# Fitting a Nanobody to a Helix, a Loop and One Glutamate

The most distinctive feature of this site is a lone glutamate, the only acidic residue among those the binder touches. It sits on a helix, surrounded by greasy and uncharged polar neighbors. The target is a KTSC domain-containing protein from Planococcaceae, and the binder is a nanobody. Every structure and every outcome below was computed; nothing was measured in the laboratory.

Target sequence: MKLEHIKEILQTVSFYNTVDITQTFSKEDTDHIIVKSVKNTGVLQMTFIQTGQVVFYQSIDQAAEAVEGNLNSSTLM

Starting nanobody sequence: QVQLQESGGGLVQAGGSLRLSCAASGSTSSIIGMGWYRQAPGKEREFVAAIPRLIGPAYADSVKGRFTISRDNAKNTVYLQMNSLKPEDTAVYYCAVTLRDRPGVLYWGQGTQVTVSS

Predicted complex (target, then binder):
Amino acid sequence: MKLEHIKEILQTVSFYNTVDITQTFSKEDTDHIIVKSVKNTGVLQMTFIQTGQVVFYQSIDQAAEAVEGNLNSSTLM
Amino acid sequence: QVQLQESGGGLVQAGGSLRLSCAASGSTSSIIGMGWYRQAPGKEREFVAAIPRLIGPAYADSVKGRFTISRDNAKNTVYLQMNSLKPEDTAVYYCAVTLRDRPGVLYWGQGTQVTVSS
């Protein structure tokens, strides 16, 4: 998934923050990242499913780079 | 510049249905979301529904299950099917779009009146 596509999705989630929108980013049919906005704010809450880590982003660019990096990373055994 | 043309408002009895339309023209390639807001007399304008370009529809809790938003991308037109209307749905309904180049800014139509009589 291209960075500009990720940015538009995150921009949308941040903008429509008065309702519950949840976006899931997946790799090979496996969910990797859950994104929502903190209600009534533009702050993005990102849950990294594999680690359980939750991170908050105010910057769309930083959030998008984190998504792109996670989805494009190699999986090691 | 984007221009919005709304239609489909009117008077209907409670339990009835209406379908609103909003056609966008002009510089439509930058539209990343289209939706509907409403404002009842003496109240603030509130979100009703939106259909962003890359995400599925979103609805306010007060209209879920009764209203359906859809889009015709070829015509840059969004529709709001309103079923099971209640007097509480009486408002001016505004079409709104957001643009890629102006995040956080809504561009508004003139509004169309929906009146639901009991």

Residues are numbered sequentially along each chain, not by an antibody scheme. The glutamate is the target's Glu8. In the starting model, the binder's Arg53 and Arg100 both formed salt bridges with it, while the binder's Ile32 and Leu54 rested against it. Farther along, the target offered Thr12, Phe15 and Tyr16, then Val19, Ile21 and Gln23. Each trial altered the best design so far, called the parent. A change was carried forward only if the calculation favored it over that parent.

## CDR2 across the helix and strand

Trial 1 took Ile55 to Met in the binder's CDR2. The isoleucine had touched the target's Ile9, Thr12 and Gln23. The change was disfavored by the calculation, so the parent stayed as it was. Met55 kept Thr12 and picked up the target's Val13 and Ile21, but lost Ile9 and Gln23. Both side chains are greasy, so the likelier problem is shape: methionine is longer and more flexible.

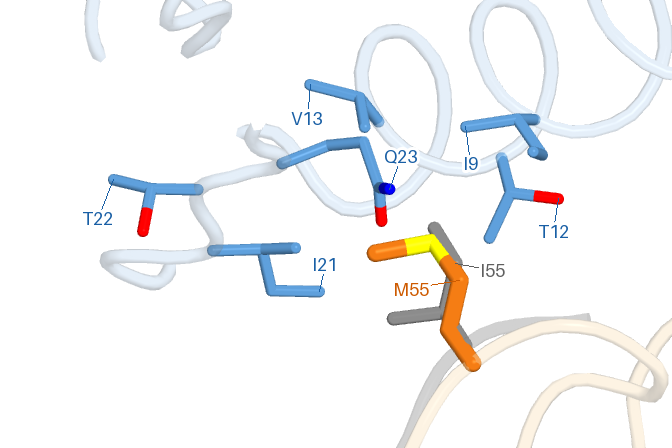
This close-up shows Ile55 to Met, with the old side chain in gray, the new one in orange, and target residues including Ile9, Thr12, Val13, Ile21 and Gln23 in blue. These views use one predicted model apiece and draw its polar contacts as dashes; the discussion ignores those that don't recur across predictions.

Trial 2 took Pro52 to Tyr, also in CDR2. The proline had lain against the target's Thr12 and Tyr16. Computed binding went down sharply, and proline was retained. The model could not place Tyr52 with confidence, so its contacts are unknown. Tyrosine is much larger than proline, and lack of room is a plausible cause.

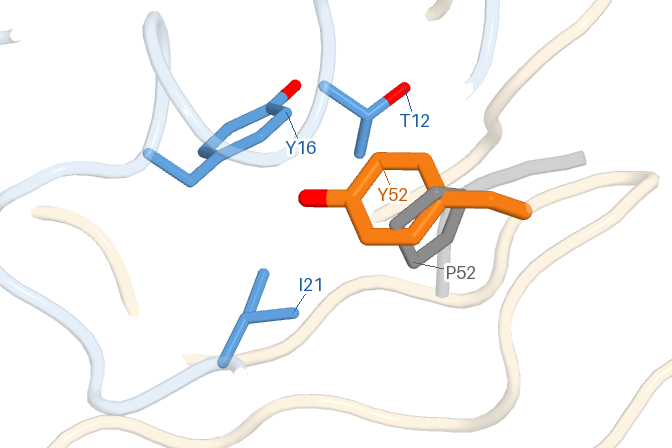
This close-up shows Pro52 to Tyr beside the target's Thr12, Tyr16 and Ile21.

Trial 3 took Ala50 to Gln, at a CDR2 position where the small alanine had rested on the target's Tyr16. The calculation strongly disfavored it, and the parent again stood. Gln50 had no reliable predicted position. Glutamine is both bulkier and more polar than alanine, and either property could have hurt here.

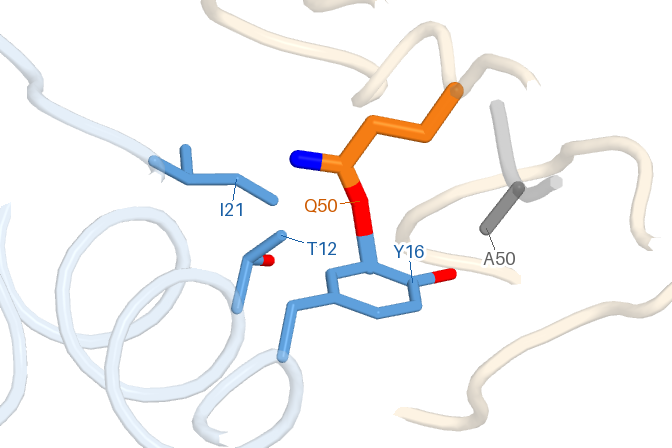
This close-up shows Ala50 to Gln near the target's Thr12, Tyr16 and Ile21.

Trial 4 took Leu54 to Gln. In the parent, this CDR2 leucine had spread over the target's His5, Glu8 and Ile9. Computed binding dropped by a large margin, leaving the parent unchanged. The new side chain was not confidently placed. Glutamine is similar in size to leucine but polar, so the loss of a greasy surface is the likely reason.

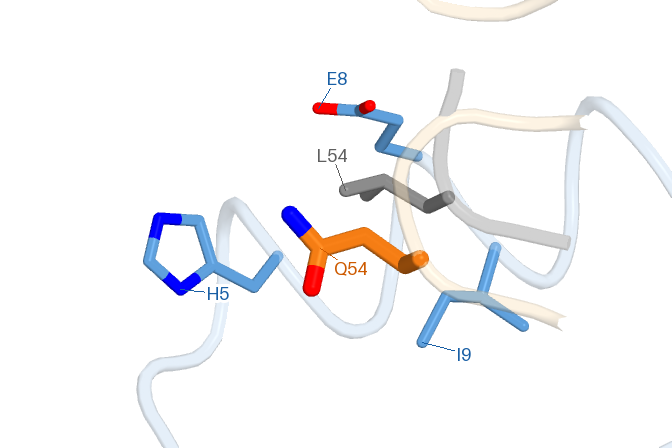
This close-up shows Leu54 to Gln near the target's His5, Glu8 and Ile9.

## The tip of CDR3

Trial 5 took Gly104 to Ser, in the binder's CDR3. The glycine had only grazed the target's Phe15. The calculation favored the change, and Ser104 became part of the parent. Serine itself still made no more than a glancing contact with Phe15. The listed difference lay elsewhere: the binder's Thr98 now rested on Phe15. That may have contributed, but the contacts do not show how serine brought it about.

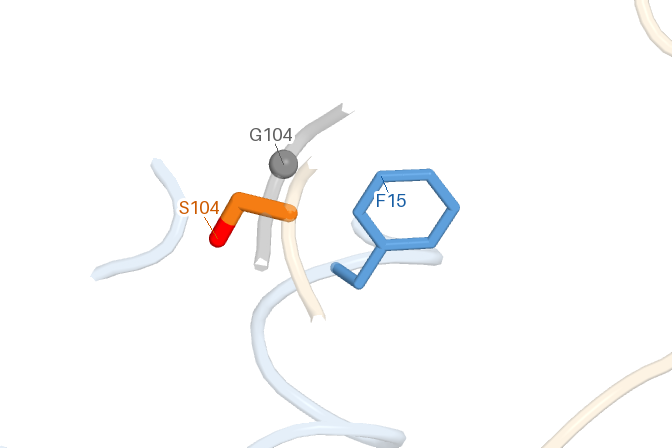
This close-up shows Gly104 to Ser beside the target's Phe15.

Trial 6 took the neighboring Pro103 to Leu. The proline had sat against the target's Gln11. This time computed binding went down, and Pro103 was kept. Leu103 still touched Gln11, and the binder's Thr98 even gained a hydrogen bond to the target's Tyr16. These contacts do not account for the loss.

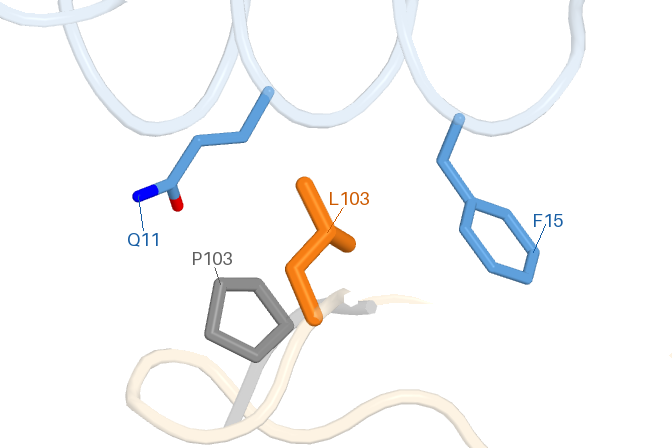
This close-up shows Pro103 to Leu near the target's Gln11 and Phe15.

## CDR2 above Glu8 and Tyr16

Trial 7 took Arg53 to Asp in CDR2, at the residue whose salt bridge reached the target's Glu8. The result was strongly disfavored by the calculation, so arginine remained. Asp53 could not be positioned reliably. The change replaced a positive charge with a negative one near an acidic residue, so lost attraction and possible repulsion are the probable causes.

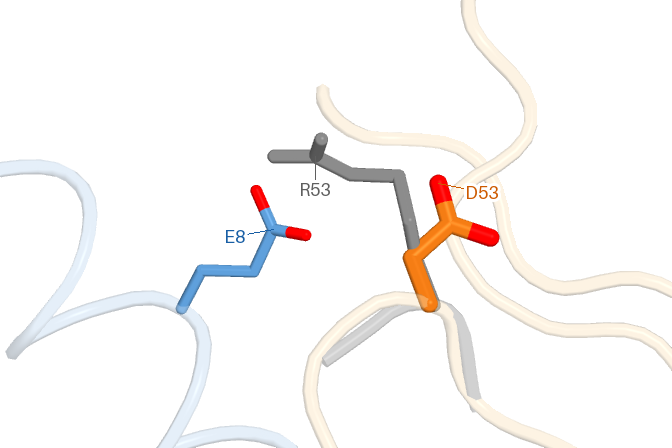
This close-up shows Arg53 to Asp near the target's Glu8.

Trial 8 returned to Leu54, this time changing it to Asn. The leucine still covered the target's His5, Glu8 and Ile9. Computed binding again fell steeply, and the parent held. No trustworthy placement emerged for Asn54. Asparagine is shorter than leucine as well as polar, but its polarity is the feature it shares with the glutamine tried earlier.

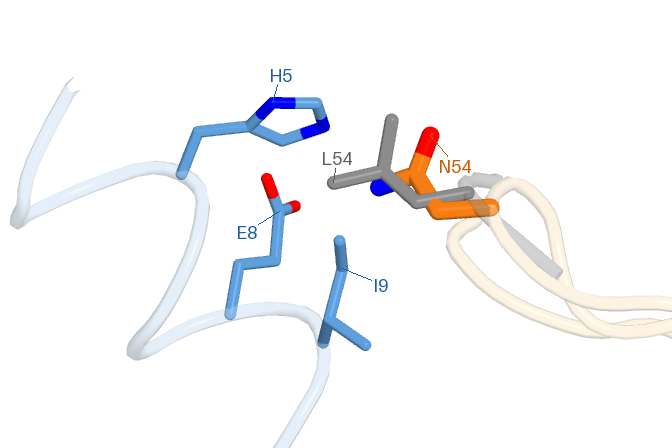
This close-up shows Leu54 to Asn near the target's His5, Glu8 and Ile9.

Trial 9 took Ala50 to Tyr. As before, the alanine was resting on the target's Tyr16. The calculation disfavored the change by a wide margin, and Ala50 stayed. Tyr50 was not placed with any confidence. An aromatic partner for Tyr16 might sound attractive, but tyrosine, like glutamine, is far larger than alanine, which suggests that space is tight.

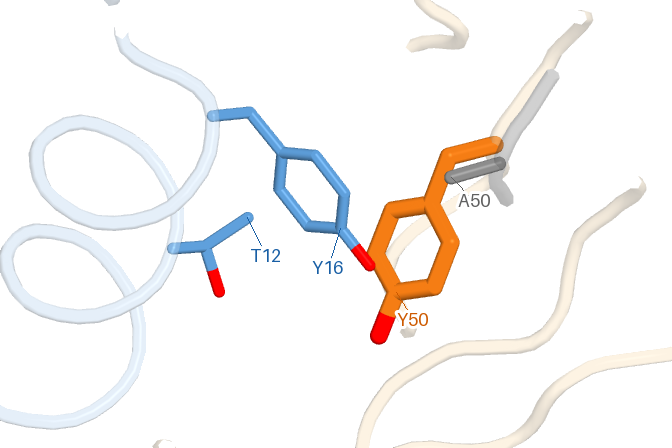
This close-up shows Ala50 to Tyr near the target's Thr12 and Tyr16.

## CDR1 and CDR2 around the glutamate

Trial 10 took Ile32 to Lys in the binder's CDR1. The isoleucine had rested on the target's Glu8. Computed binding went down, and isoleucine was kept. Lys32 still lay against Glu8 and added a hydrogen bond to the target's Gln11, so its own contacts looked respectable. Elsewhere, however, the binder's Asp61 now sat close to the target's Asp20, and repulsion between these like charges may be part of the cost.

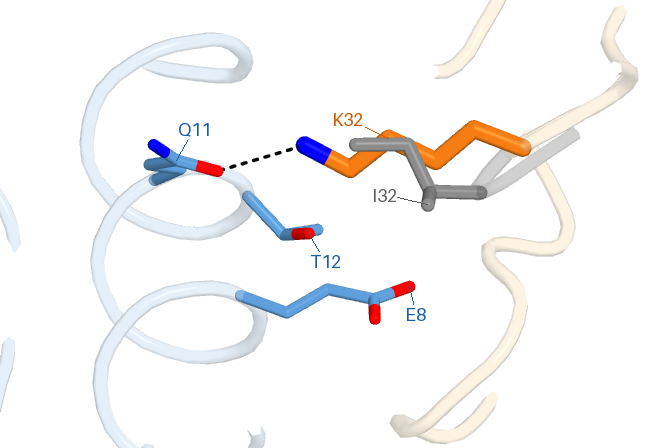
This close-up shows Ile32 to Lys near the target's Glu8, Gln11 and Thr12.

Trial 11 took Arg53 to Tyr, again at the CDR2 residue paired with the target's Glu8. A large drop in computed binding followed, and the parent was unchanged. Tyr53 held no steady contact with the target. Tyrosine is sizable but uncharged, so it cannot replace the salt bridge, a shortcoming it shares with aspartate.

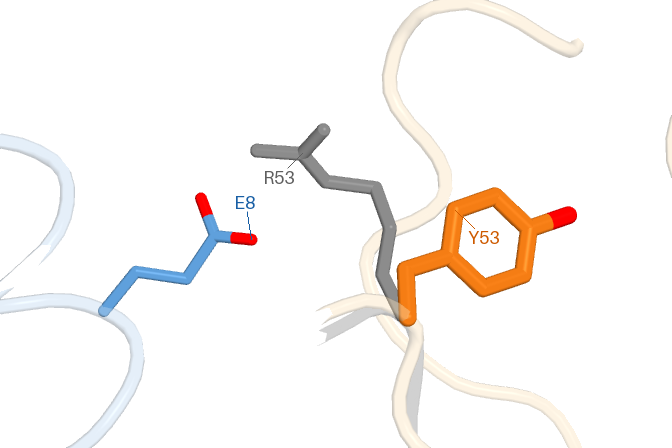
This close-up shows Arg53 to Tyr near the target's Glu8.

Trial 12 took Leu54 to Lys, at the position covering the target's His5, Glu8 and Ile9. The calculation strongly disfavored this too, and leucine stayed. Unlike the earlier replacements here, Lys54 was modelled touching all three of the same target residues. Contact alone was evidently not enough. A likely reason is the cost of putting a charged group where a greasy one had been, even with Glu8 nearby.

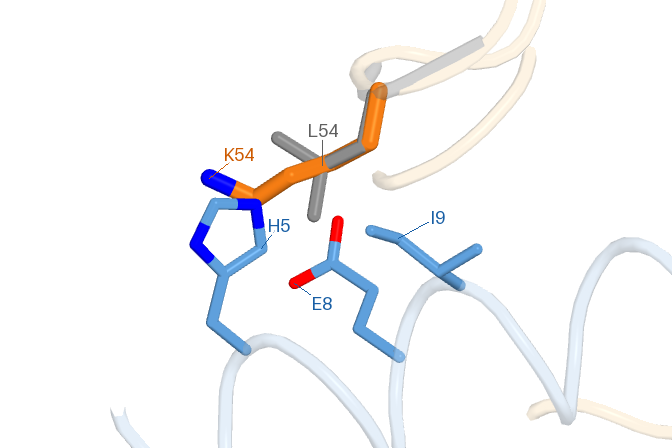
This close-up shows Leu54 to Lys near the target's His5, Glu8 and Ile9.

## Where CDR1 meets its neighbors

Trial 13 made two changes at once: Gly33 to Ser in CDR1 and Pro52 to Gln in CDR2. Gly33 had just brushed the target's Tyr16, while Pro52 had sat against Thr12 and Tyr16. Together they were strongly disfavored, and neither was carried forward. Both new side chains lacked a dependable position. Gln52 gave up a compact, greasy residue, which may have hurt, but the trial cannot divide the blame.

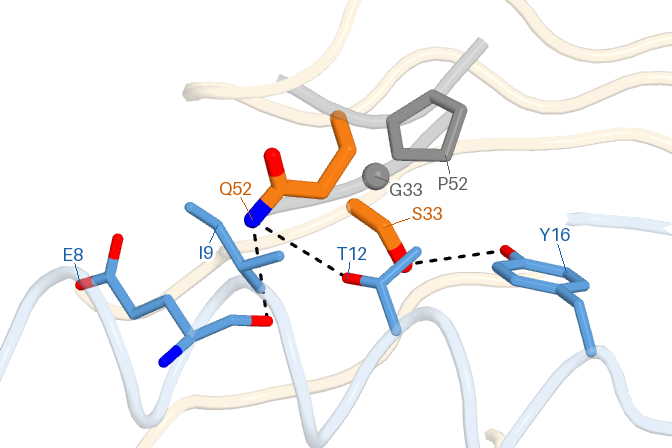
This close-up shows Gly33 to Ser and Pro52 to Gln near the target's Glu8, Ile9, Thr12 and Tyr16.

Trial 14 also paired two changes: Gly33 to Ile, and Ser104 back to Gly. In the parent, Gly33 had lightly touched the target's Tyr16, and Ser104 the target's Phe15. Computed binding went down by a large amount, so both parent residues stayed. Neither replacement was confidently placed. Isoleucine is much bulkier than glycine and may have fitted poorly, although the reversal at 104 probably added to the loss.

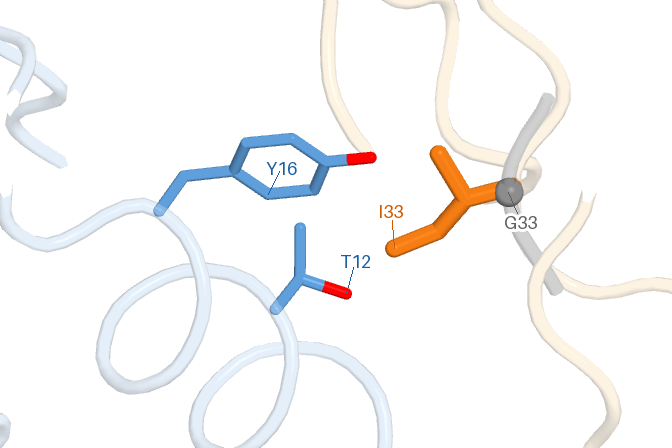
This close-up shows Gly33 to Ile near the target's Thr12 and Tyr16.

## CDR3 and CDR1 beside Tyr16

Trial 15 took Thr98 to Arg in CDR3. The threonine had been resting on the target's Phe15. The calculation favored the change, making Arg98 part of the parent. Arg98 kept Phe15, added contact with the target's Thr12 and Tyr16, and formed a hydrogen bond to Thr12. The binder's Pro52 lost its contact with Tyr16 in exchange. Arginine's longer side chain, with its greasy stem and polar end, probably explains the wider reach.

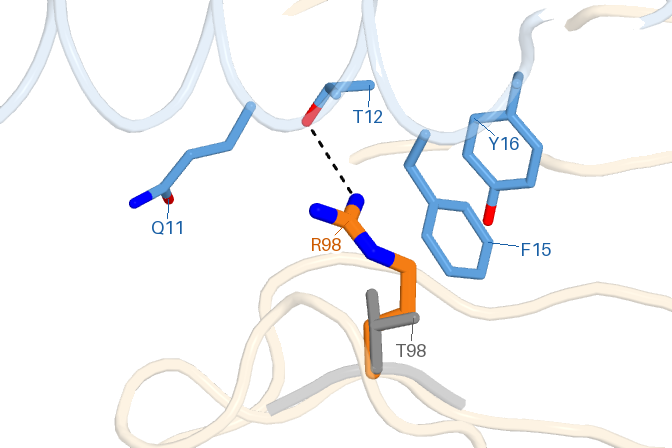
This close-up shows Thr98 to Arg near the target's Gln11, Thr12, Phe15 and Tyr16.

Trial 16 combined Gly33 to Ser in CDR1 with Gly56 to Pro in CDR2. Neither glycine had a steady contact with the target in the parent. Computed binding went up, and both changes were adopted. Ser33 now lay against the target's Tyr16, Pro56 merely skimmed Gln23, and the binder's Arg53 added packing against Glu8 to its salt bridge. The extra contacts plausibly helped, but the pair cannot be separated.

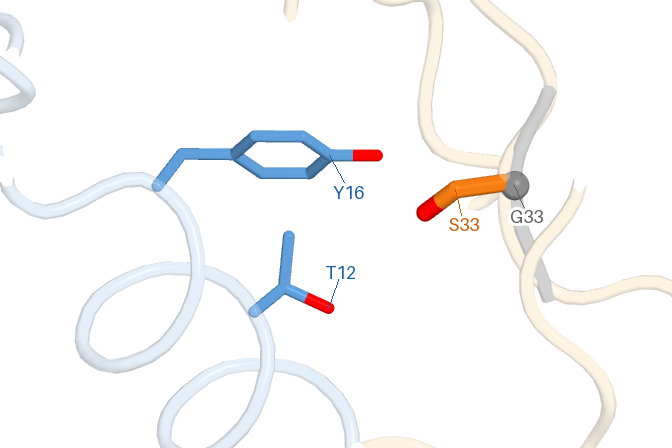
This close-up shows Gly33 to Ser near the target's Thr12 and Tyr16.

## The assembled interface

The best design was the one that emerged from trial 16. It carries Gly33 to Ser, Gly56 to Pro, Thr98 to Arg and Gly104 to Ser, and the calculation favored it over the starting nanobody by a large margin. Its interface was predicted with confidence, though whether it binds in reality is unknown.

Final nanobody sequence: QVQLQESGGGLVQAGGSLRLSCAASGSTSSIISMGWYRQAPGKEREFVAAIPRLIPPAYADSVKGRFTISRDNAKNTVYLQMNSLKPEDTAVYYCAVRLRDRPSVLYWGQGTQVTVSS

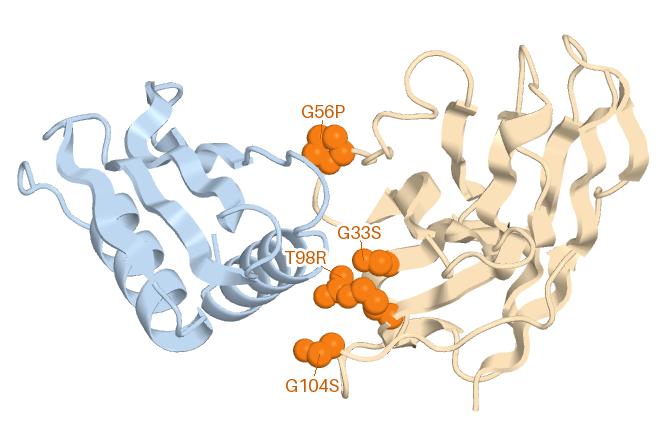
The whole final complex is shown with the target in pale blue, the binder in pale orange, and the side chains that differ from the start as orange spheres.

## What this target wants from a binder

The predictions favor a positive charge facing the target's Glu8. At binder position 53, arginine supplied it, and neither aspartate nor tyrosine was an adequate substitute. Beside it, position 54 favored greasy leucine over His5, Glu8 and Ile9: glutamine, asparagine and lysine all brought large predicted losses. A charge that suits one position can therefore be costly at the next. Position 32 likewise favored isoleucine over lysine.

Near Tyr16 and Thr12, the predictions favor compact residues in CDR2. Alanine at 50 outranked glutamine and tyrosine, and proline at 52 outranked tyrosine. Glutamine at 52 also fared badly, but only alongside a second change. At 55, isoleucine was preferred to methionine for contact with the helix and strand.

In CDR3, a long side chain able to both pack and hydrogen bond was favored at 98, where arginine reached Thr12, Phe15 and Tyr16. Proline was preferred to leucine at 103, and serine to glycine at 104, though the contacts explain neither preference well.

Position 33 calls for more caution. Serine there was part of a losing pair with Gln52 and a winning pair with Pro56, so its own effect is unsettled. Isoleucine was tested only alongside another change, and that pair did poorly.

In short, the predictions favor keeping the arginine opposite Glu8, the greasy cover beside it and the small residues near Tyr16. They advise against polar or charged replacements at 54 and bulk at 50.